The target is a DUF3090 domain-containing protein from Chloroflexota.

Target sequence: MPNRAIDLNPVSRVTVGAIGEPGRRTFYIQARKGSELVTLICEKEQVSALCLALQQWLDELRVKYPKGANFVRLNTDMELEQPFTPIFRVGQMGLGYDEKNDLIVLVLTELLPEDVDQDKATTIRLFCSRAQIDAFSRHGMEVVAKGRPICPLCGKPMDPEGNVEGFCPRRNGHADEIIFA

Starting minibinder: MPKVLPVSIRFYYKDKDGEPRFANASLLVKEKDGEPYVEVRVLKRKDEDGEPEELELGEEEKKELLDAVMDPKKTNKEVFKLLVEIVKKHLQ

Structure prediction before any mutation:
Amino acid sequence: MPNRAIDLNPVSRVTVGAIGEPGRRTFYIQARKGSELVTLICEKEQVSALCLALQQWLDELRVKYPKGANFVRLNTDMELEQPFTPIFRVGQMGLGYDEKNDLIVLVLTELLPEDVDQDKATTIRLFCSRAQIDAFSRHGMEVVAKGRPICPLCGKPMDPEGNVEGFCPRRNGHADEIIFA
Amino acid sequence: MPKVLPVSIRFYYKDKDGEPRFANASLLVKEKDGEPYVEVRVLKRKDEDGEPEELELGEEEKKELLDAVMDPKKTNKEVFKLLVEIVKKHLQ
């Protein structure tokens, strides 16, 4: 398929969440505009990096563009909506700013194999209010942090009720270890 | 025209044994006393719940990345390519 850009401008909803078995959760970014639901698959470390950048960006926007600095903090349901069918896996993440409308733009580009023409990647742009980004980034950090407490005895993640399940003695599912930095 | 700020990229690299692996690198442009600089974090997976490891880049490498980010002629694709090349030197 040729490269295509999909804009949700503005989103009516944007959220992040994780689904799956303890120790093997899959992370998703979701956005909605009207009846259109977009779901993107990503990694825990991508969510962490994005949410940290957004919190810093909100602070910078408060100084540089003070008109939008006084927003009401959202208290909305941040749970992922079914279906969880993703459009693509995210490779690159960037941030834009629509100054005219005071919207923060999440620019999310498809992960393609290195030997494929990268111009064929699909890009989704999510135009979000500051209030939406505040809620998104706080929730994302909570999801990452609640990626389950680590059992002090076995080192495995625990579910929300404190139970340990699953087996992950050496990160099965990769030929080798991938190290978080 | 405002530039899209690069945040993170997931990429392939080959380790010392020639085996393909994944890594994630993130970049934050910050400011101190009116002077911009970059922070780079490399996220490697020792295990699913491991703490992120921050890669210490040299000052020349950080300046090269900052110059690329601030260059209006460079696309995000080009900035991410440079970031990946720099990080791979430290991982390989």
């Amino acid at each position: 398929m040729p490269n295509r850009a999909i804009d949700l401008n503005p989103v009516s909803r944007v959220t992040v969440g994780a689904i799956g078995e303890p120790g093997r959760r899959t992370f998703y970014i979701q956005a909605r505009k009207g009846s259109e639901l977009v779901t993107l698959i990503c990694e825990k470390e991508q969510v962490s990096a994005l949410c940290l950048a957004l919190q810093q960006w909100l602070d910078e926007l408060r100084v540089k563009y003070p008109k939008g600095a006084n927003f009401v903090r959202l208290n909305t349901d941040m749970e992922l909506e079914q279906p969880f069918t993703p459009i693509f896996r995210v490779g690159q993440m960037g941030l834009g700013y629509d100054e005219k409308n005071d919207l923060i733009v999440l620019v999310l580009t498809e992960l393609l194999p290195e030997d494929v023409d990268q111009d064929k990647a699909t890009t989704i742009r999510l135009f979000c209010s500051r209030a939406q980004i505040d809620a998104f980034s706080r929730h994302g950090m909570e999801v990452v942090a609640k990626g389950r407490p680590i059992c002090p005895l076995c080192g495995k993640p625990m579910d929300p009720e404190g139970n340990v399940e699953g087996f992950c003695p050496r990160r099965n599912g990769h030929a080798d270890e991938i190290i978080f930095a | 025209m405002p530039k899209v700020l690069p945040v993170s990229i997931r990429f392939y690299y080959k380790d010392k044994d020639g085996e393909p692996r994944f890594a994630n690198a993130s970049l934050l442009v910050k400011e101190k006393d009116g002077e911009p600089y970059v922070e780079v974090r490399v996220l490697k997976r020792k295990d699913e719940d491991g703490e992120p490891e921050e890669l210490e880049l040299g000052e020349e490498e950080k300046k090269e990345l900052l110059d690329a980010v601030m260059d209006p002629k460079k696309t995000n694709k080009e900035v991410f390519k440079l970031l990946v090349e720099i990080v791979k030197k430290h991982l390989q």

Every structure and outcome here is predicted, and none comes from a measurement.

Q: The starting design is the first template. What does R21A/R45K do to it? Binder R21, on strand 2, has no lasting target contact, while R45, on strand 3, forms a salt bridge with target E45.

A: The mutant scores level with the template, which stays. The pose shifts, A21 makes no contact either, and K45 only grazes target E45, suggesting that this salt bridge contributes little.

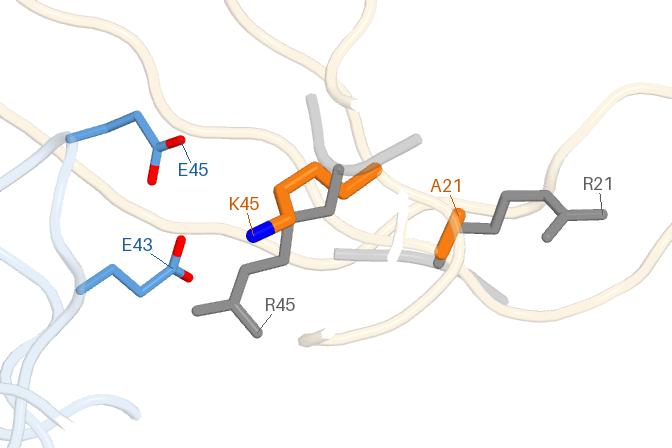
R21A/R45K with target E43 and E45, the old binder overlaid on the new pose, showing old side chains gray, new ones orange and target residues blue. Only one of the repeated predictions is pictured each time, with dashes for its possible hydrogen bonds; the text follows the consensus of the predictions, so the two can differ.

Q: How does L43H/E48G fare? Binder L43, on strand 3, rests against target E45. The binder's loop residue E48 touches target G23 and hydrogen-bonds to the backbone of target R25.

A: The modelled interaction is about the same, and neither change is kept. In a shifted pose, H43 still meets target E45, while G48 gives up the loop contacts, which appear dispensable.

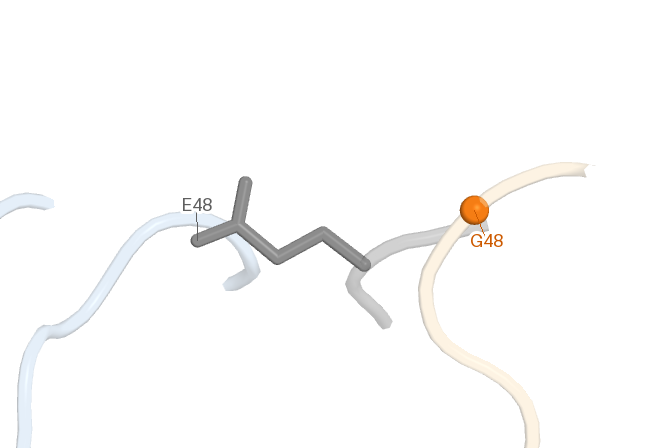
E48G, with the old binder overlaid on the new pose and no target residue near enough to draw.

Q: Binder N24, on strand 2, lies against target E45. What follows from N24I?

A: The modelled interaction gets stronger, and this mutant becomes the template. The pose adjusts, and I24 spans target E43, E45 and Q46. These residues have polar tips but hydrocarbon stems, which probably give isoleucine a surface to pack against.

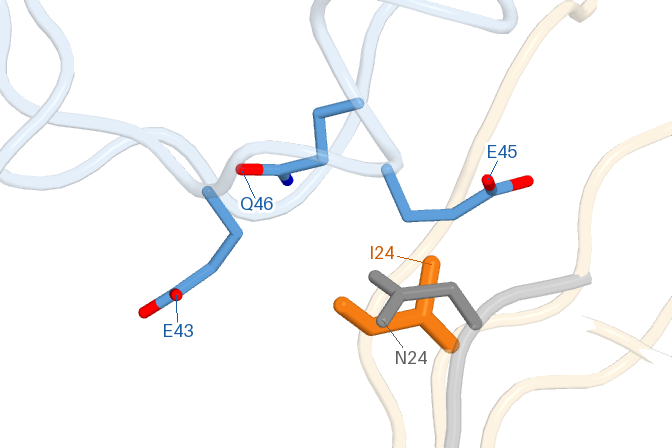
N24I with target E43, E45 and Q46.

Q: What about K3E/K30R? Binder K3, in the N-terminal loop, brushes target W57, G96 and Y97. Binder K30, on strand 2, has no steady partner.

A: This pair scores far below the template and is dropped. E3 lies on target V107, and R30 grazes target Q56. A carboxylate against a hydrophobic side chain may be costly, though neither change is tested alone.

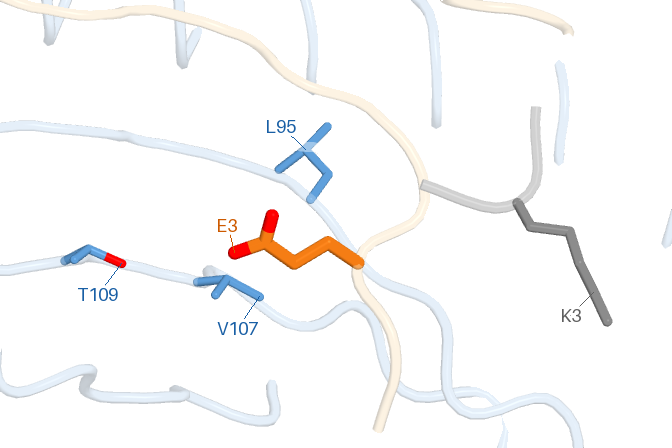
K3E with target L95, V107 and T109, the old binder overlaid on the new pose.

Q: In the template, binder R45 now pairs with target E43, and binder N76, on helix 2, skims target G94 and L95. What does R45Y/N76L do?

A: It strengthens the modelled interaction, so both changes carry forward. L76 settles against target G94 and V107, a nonpolar patch, while Y45 loses the salt bridge and hardly reaches target E45. Binder L28 also regains contact with target A53. These contacts do not establish which change is responsible.

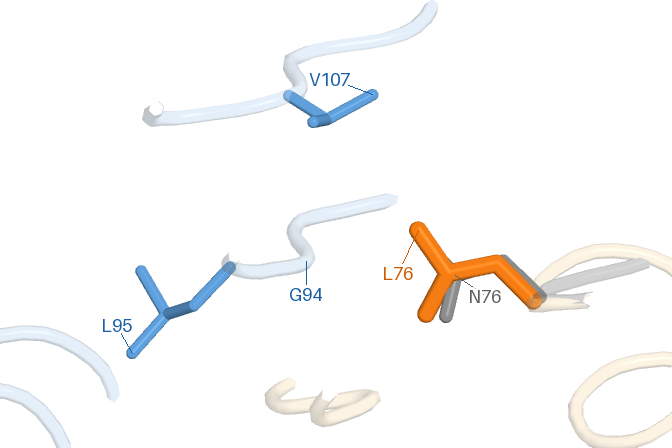
N76L with target G94, L95 and V107.

Q: Where does S8A/Y12D land? Both positions are on binder strand 1, where S8 makes a backbone hydrogen bond with target M93, and Y12 leans on target L111, P113 and E114.

A: It scores above the template and replaces it. A8 keeps the backbone bond and adds contact with target Q46, whereas D12 only brushes target L111 and E114. A small nonpolar group may suit position 8, but its effect cannot be separated from that of Y12D.

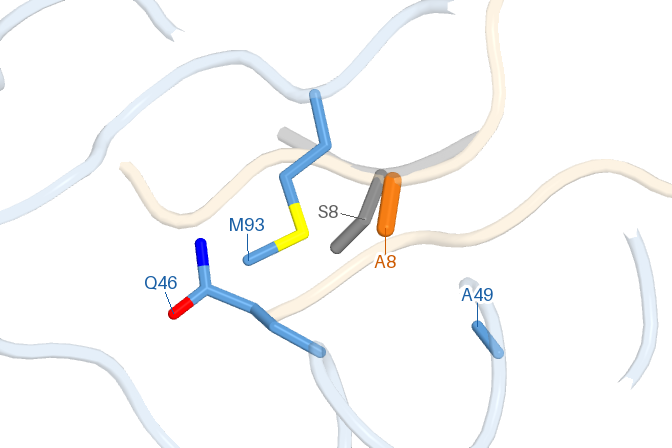
S8A with target Q46, A49 and M93.

Q: Binder F80, on helix 2, covers target Q92 and M93. What happens with F80V?

A: The modelled interaction gets weaker, so F80 stays. Valine touches target Q92 but no longer M93, and binder L28 loses target Q56. The larger ring probably lets the helix reach more of the target strand.

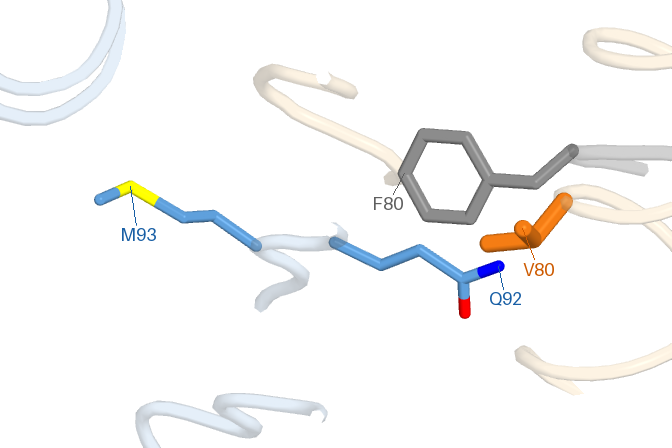
F80V with target Q92 and M93.

Q: How does L5I/A8I compare? On binder strand 1, L5 contacts target W57 and L95, and A8 contacts target Q46. Both also hydrogen-bond to the target backbone.

A: The mutant falls far below the template. The backbone bonds survive, but I5 loses its packing with target L95, and I8 takes over target A49 and L50 from binder V7 as the pose shifts. Crowding at position 8 is a plausible cause, although the altered branching at position 5 may contribute.

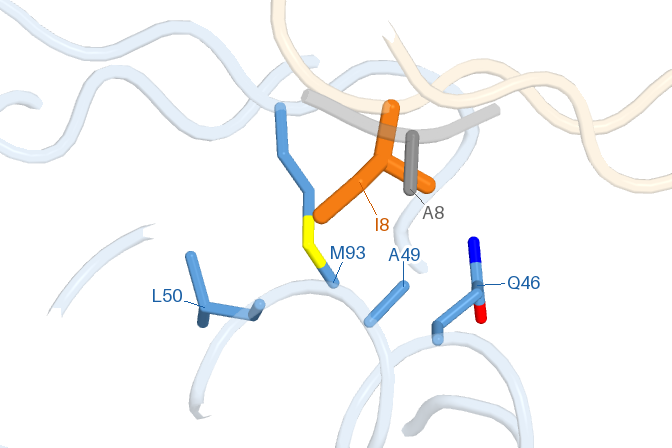
A8I with target Q46, A49, L50 and M93.

Q: Binder V7 sits among target A49, L50, A53, G94 and L95, with its backbone bonded to target M93. Binder K30 grazes target Q56. What comes of V7Y/K30L?

A: It scores far below the template. No reliable pose emerges, so there are no new contacts to interpret. Tyrosine may be too large for the space between the target's helix and strand, though K30L cannot be ruled out.

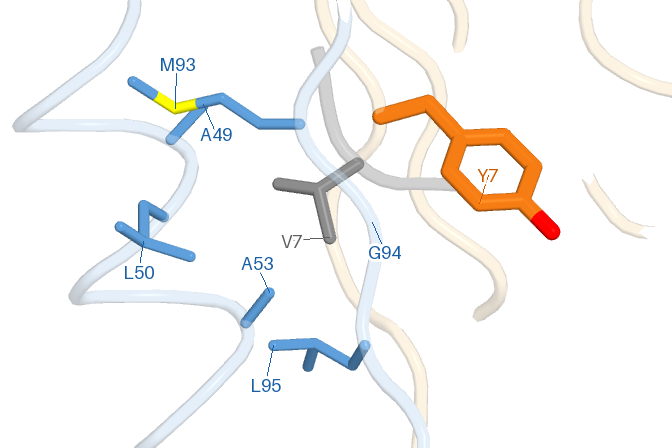
V7Y overlaid on the earlier design's pose, with target A49, L50, A53, M93, G94 and L95.

Q: What is the effect of R10K/L76F? Binder R10, on strand 1, forms a salt bridge with target E43, touches target R89 and L111, and bonds to the backbone of target G91. Binder L76 rests on target G94 and V107.

A: The two designs score about alike, and the template stands. K10 preserves the salt bridge and backbone bond, still near the like charge of target R89, and F76 covers the same patch as leucine. Each replacement seems to do much the same job.

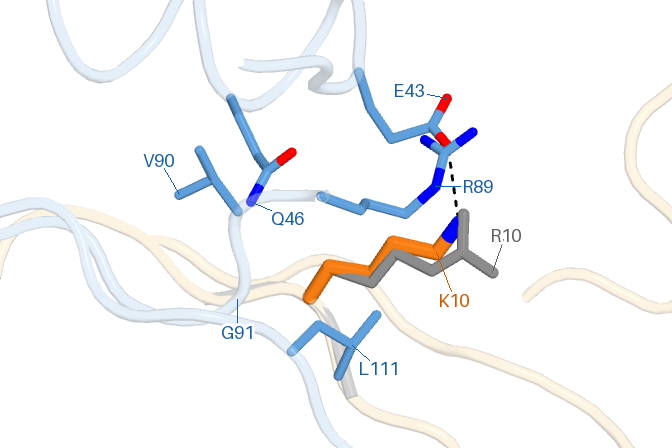
R10K with target E43, R89, G91 and L111.

Q: And L5D/I24N? Binder L5 lies against target W57 and L95, and binder I24 against target E43 and E45.

A: The modelled interaction becomes much weaker. D5 retains only its backbone bond to target L95, and N24 makes just glancing contacts. The mutant undoes the earlier gain at position 24 and puts a charge beside hydrophobic residues, so both changes probably cost something.

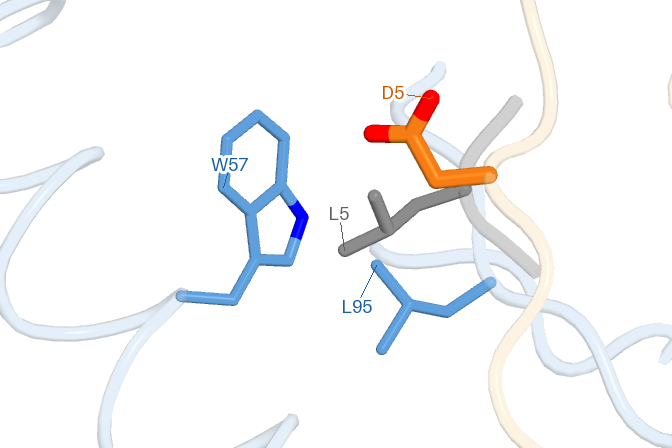
L5D with target W57 and L95.

Q: Binder V7 fills the space between target A49, L50 and A53 on the helix and G94 and L95 on the strand. Binder L76 meets target G94 and V107. How does V7W/L76E turn out?

A: It ends up far below the template. The binder moves, leaving W7 with faint contact to target G91 and Q92, and E76 to Q92 alone. Binder L5 loses target W57 and its backbone bond to target L95. Tryptophan's bulk likely disrupts the strand pairing, and the new charge may add to the loss.

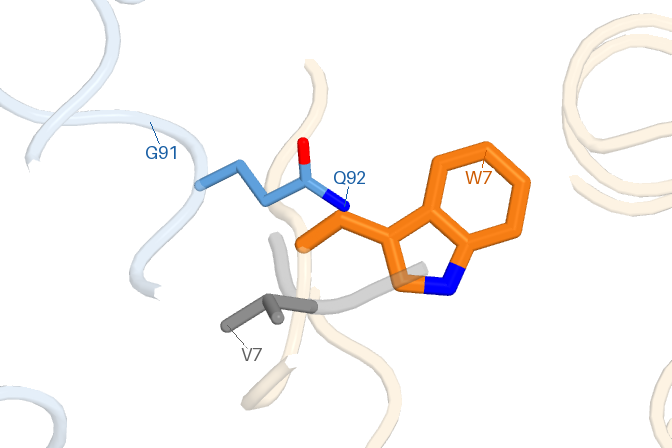
V7W with target G91 and Q92, the old binder overlaid on the new pose.

Q: What does L28S/Y45K bring? Binder L28, on strand 2, contacts target L52, A53 and Q56, while binder Y45 skims target E45.

A: The modelled interaction hardly changes, and the template is retained. S28 has no steady contact, and K45 only brushes target E43. New contacts, such as binder F22 with target E43, may offset the lost packing.

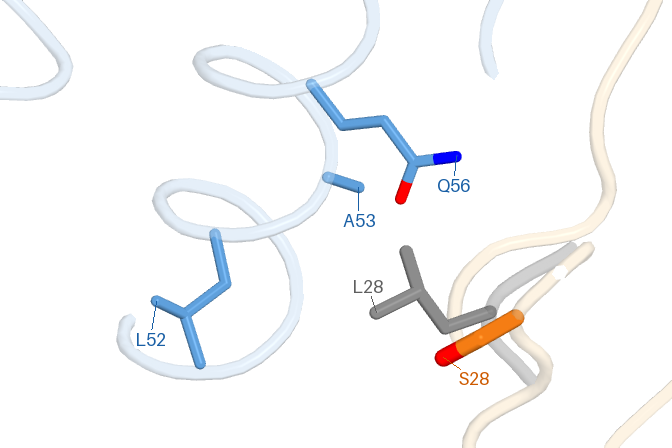
L28S with target L52, A53 and Q56.

Q: Binder K30 lightly touches target Q56, and binder L76 sits on target G94 and V107. Where does K30T/L76G score?

A: About level with the template, which stays. In a shifted pose, T30 grazes target H174 and I178, and G76 makes no lasting contact. Binder V4 now covers target G94 and V107, perhaps standing in for the leucine.

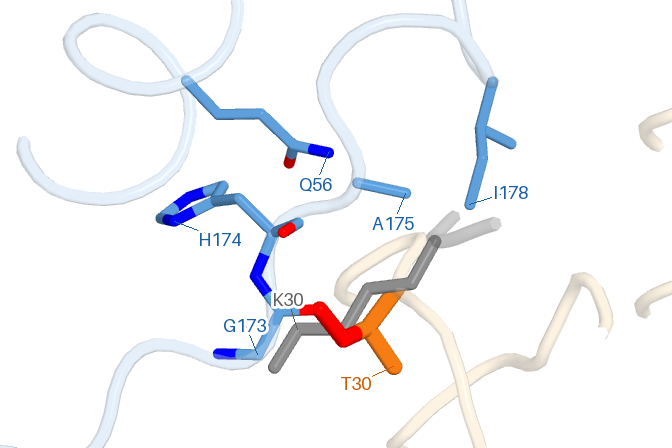
K30T with target Q56, H174 and I178.

Q: What results from V7F/I9S? On binder strand 1, V7 lies between the target's helix and strand, and I9 rests on target Q92.

A: A weaker modelled interaction results, and the mutant is set aside. F7 still reaches target A49, L50 and A53, but the pose shifts and binder L5 loses its packing with target W57 and L95. S9 scarcely meets target G91 and Q92. An oversized residue at position 7 again seems likely to matter, though losing the isoleucine may too.

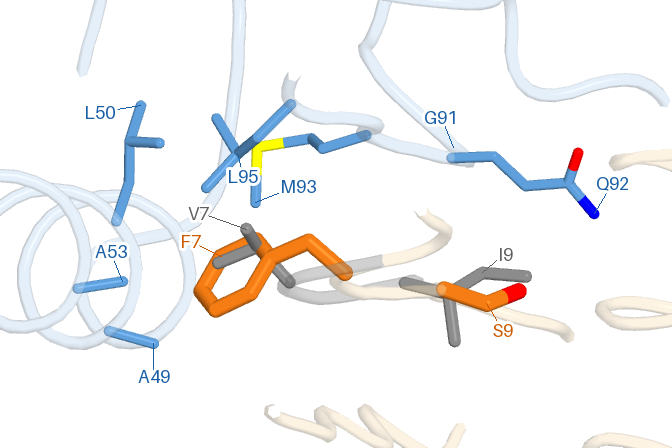
V7F/I9S with target A49, L50, A53, G91, Q92, M93 and L95.

Q: What does L76P do, given that this binder helix residue contacts target G94 and V107?

A: It leaves the modelled interaction about as it is, so L76 remains. P76 has no steady contact, and binder V4 again takes over the patch. Although proline tends to disturb helices, the leucine's packing appears replaceable.

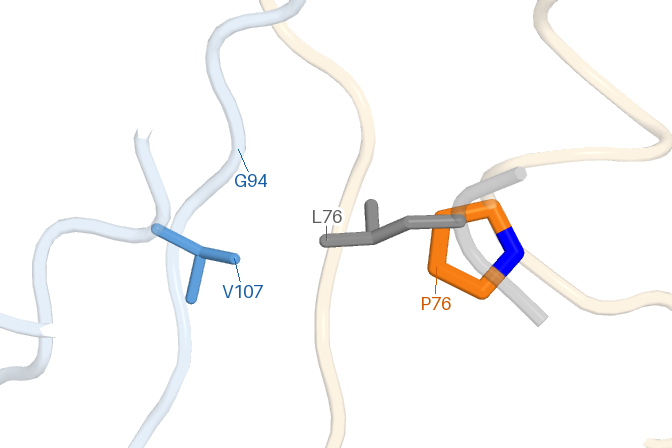
L76P with target G94 and V107.

The best design overall is S8A/Y12D/N24I/R45Y/N76L, which scores far above the start and has a confidently predicted interface.

Final sequence: MPKVLPVAIRFDYKDKDGEPRFAIASLLVKEKDGEPYVEVRVLKYKDEDGEPEELELGEEEKKELLDAVMDPKKTLKEVFKLLVEIVKKHLQ

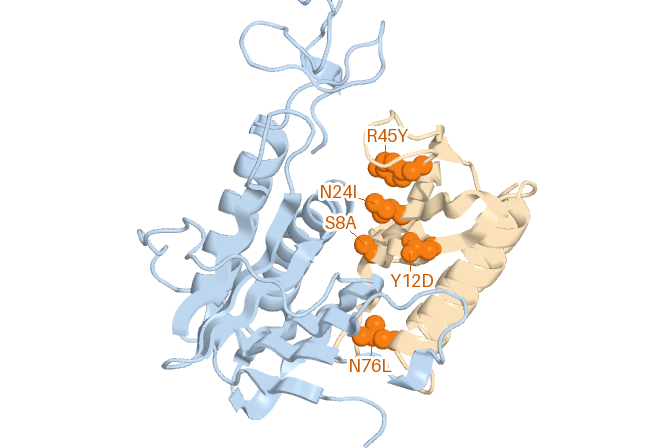
The final complex, with the target pale blue, the binder pale orange and side chains that differ from the start as orange spheres.

The predictions favor a binder whose first strand pairs backbone to backbone with target G91, M93 and L95. Along that strand, they favor leucine at position 5 against target W57 and L95, a compact valine at 7 between the target's helix and strand, and a small residue at 8. Binder I9 covers target Q92, and either arginine or lysine at 10 pairs with target E43.

Beyond the strand, single changes support isoleucine at binder position 24, against target E43 and E45, and phenylalanine at 80, over target Q92 and M93. Binder K77 and K88 form salt bridges with target D119 and E114, although their value is untested. Binder positions 21, 28, 43, 45, 48 and 76 appear more tolerant.

The predictions argue against shrinking binder F80 to valine. On the less certain evidence of paired changes, they also argue against aromatic rings at position 7, a bulky branched residue at 8, and acidic side chains at 3 or 5, beside the target's hydrophobic surface.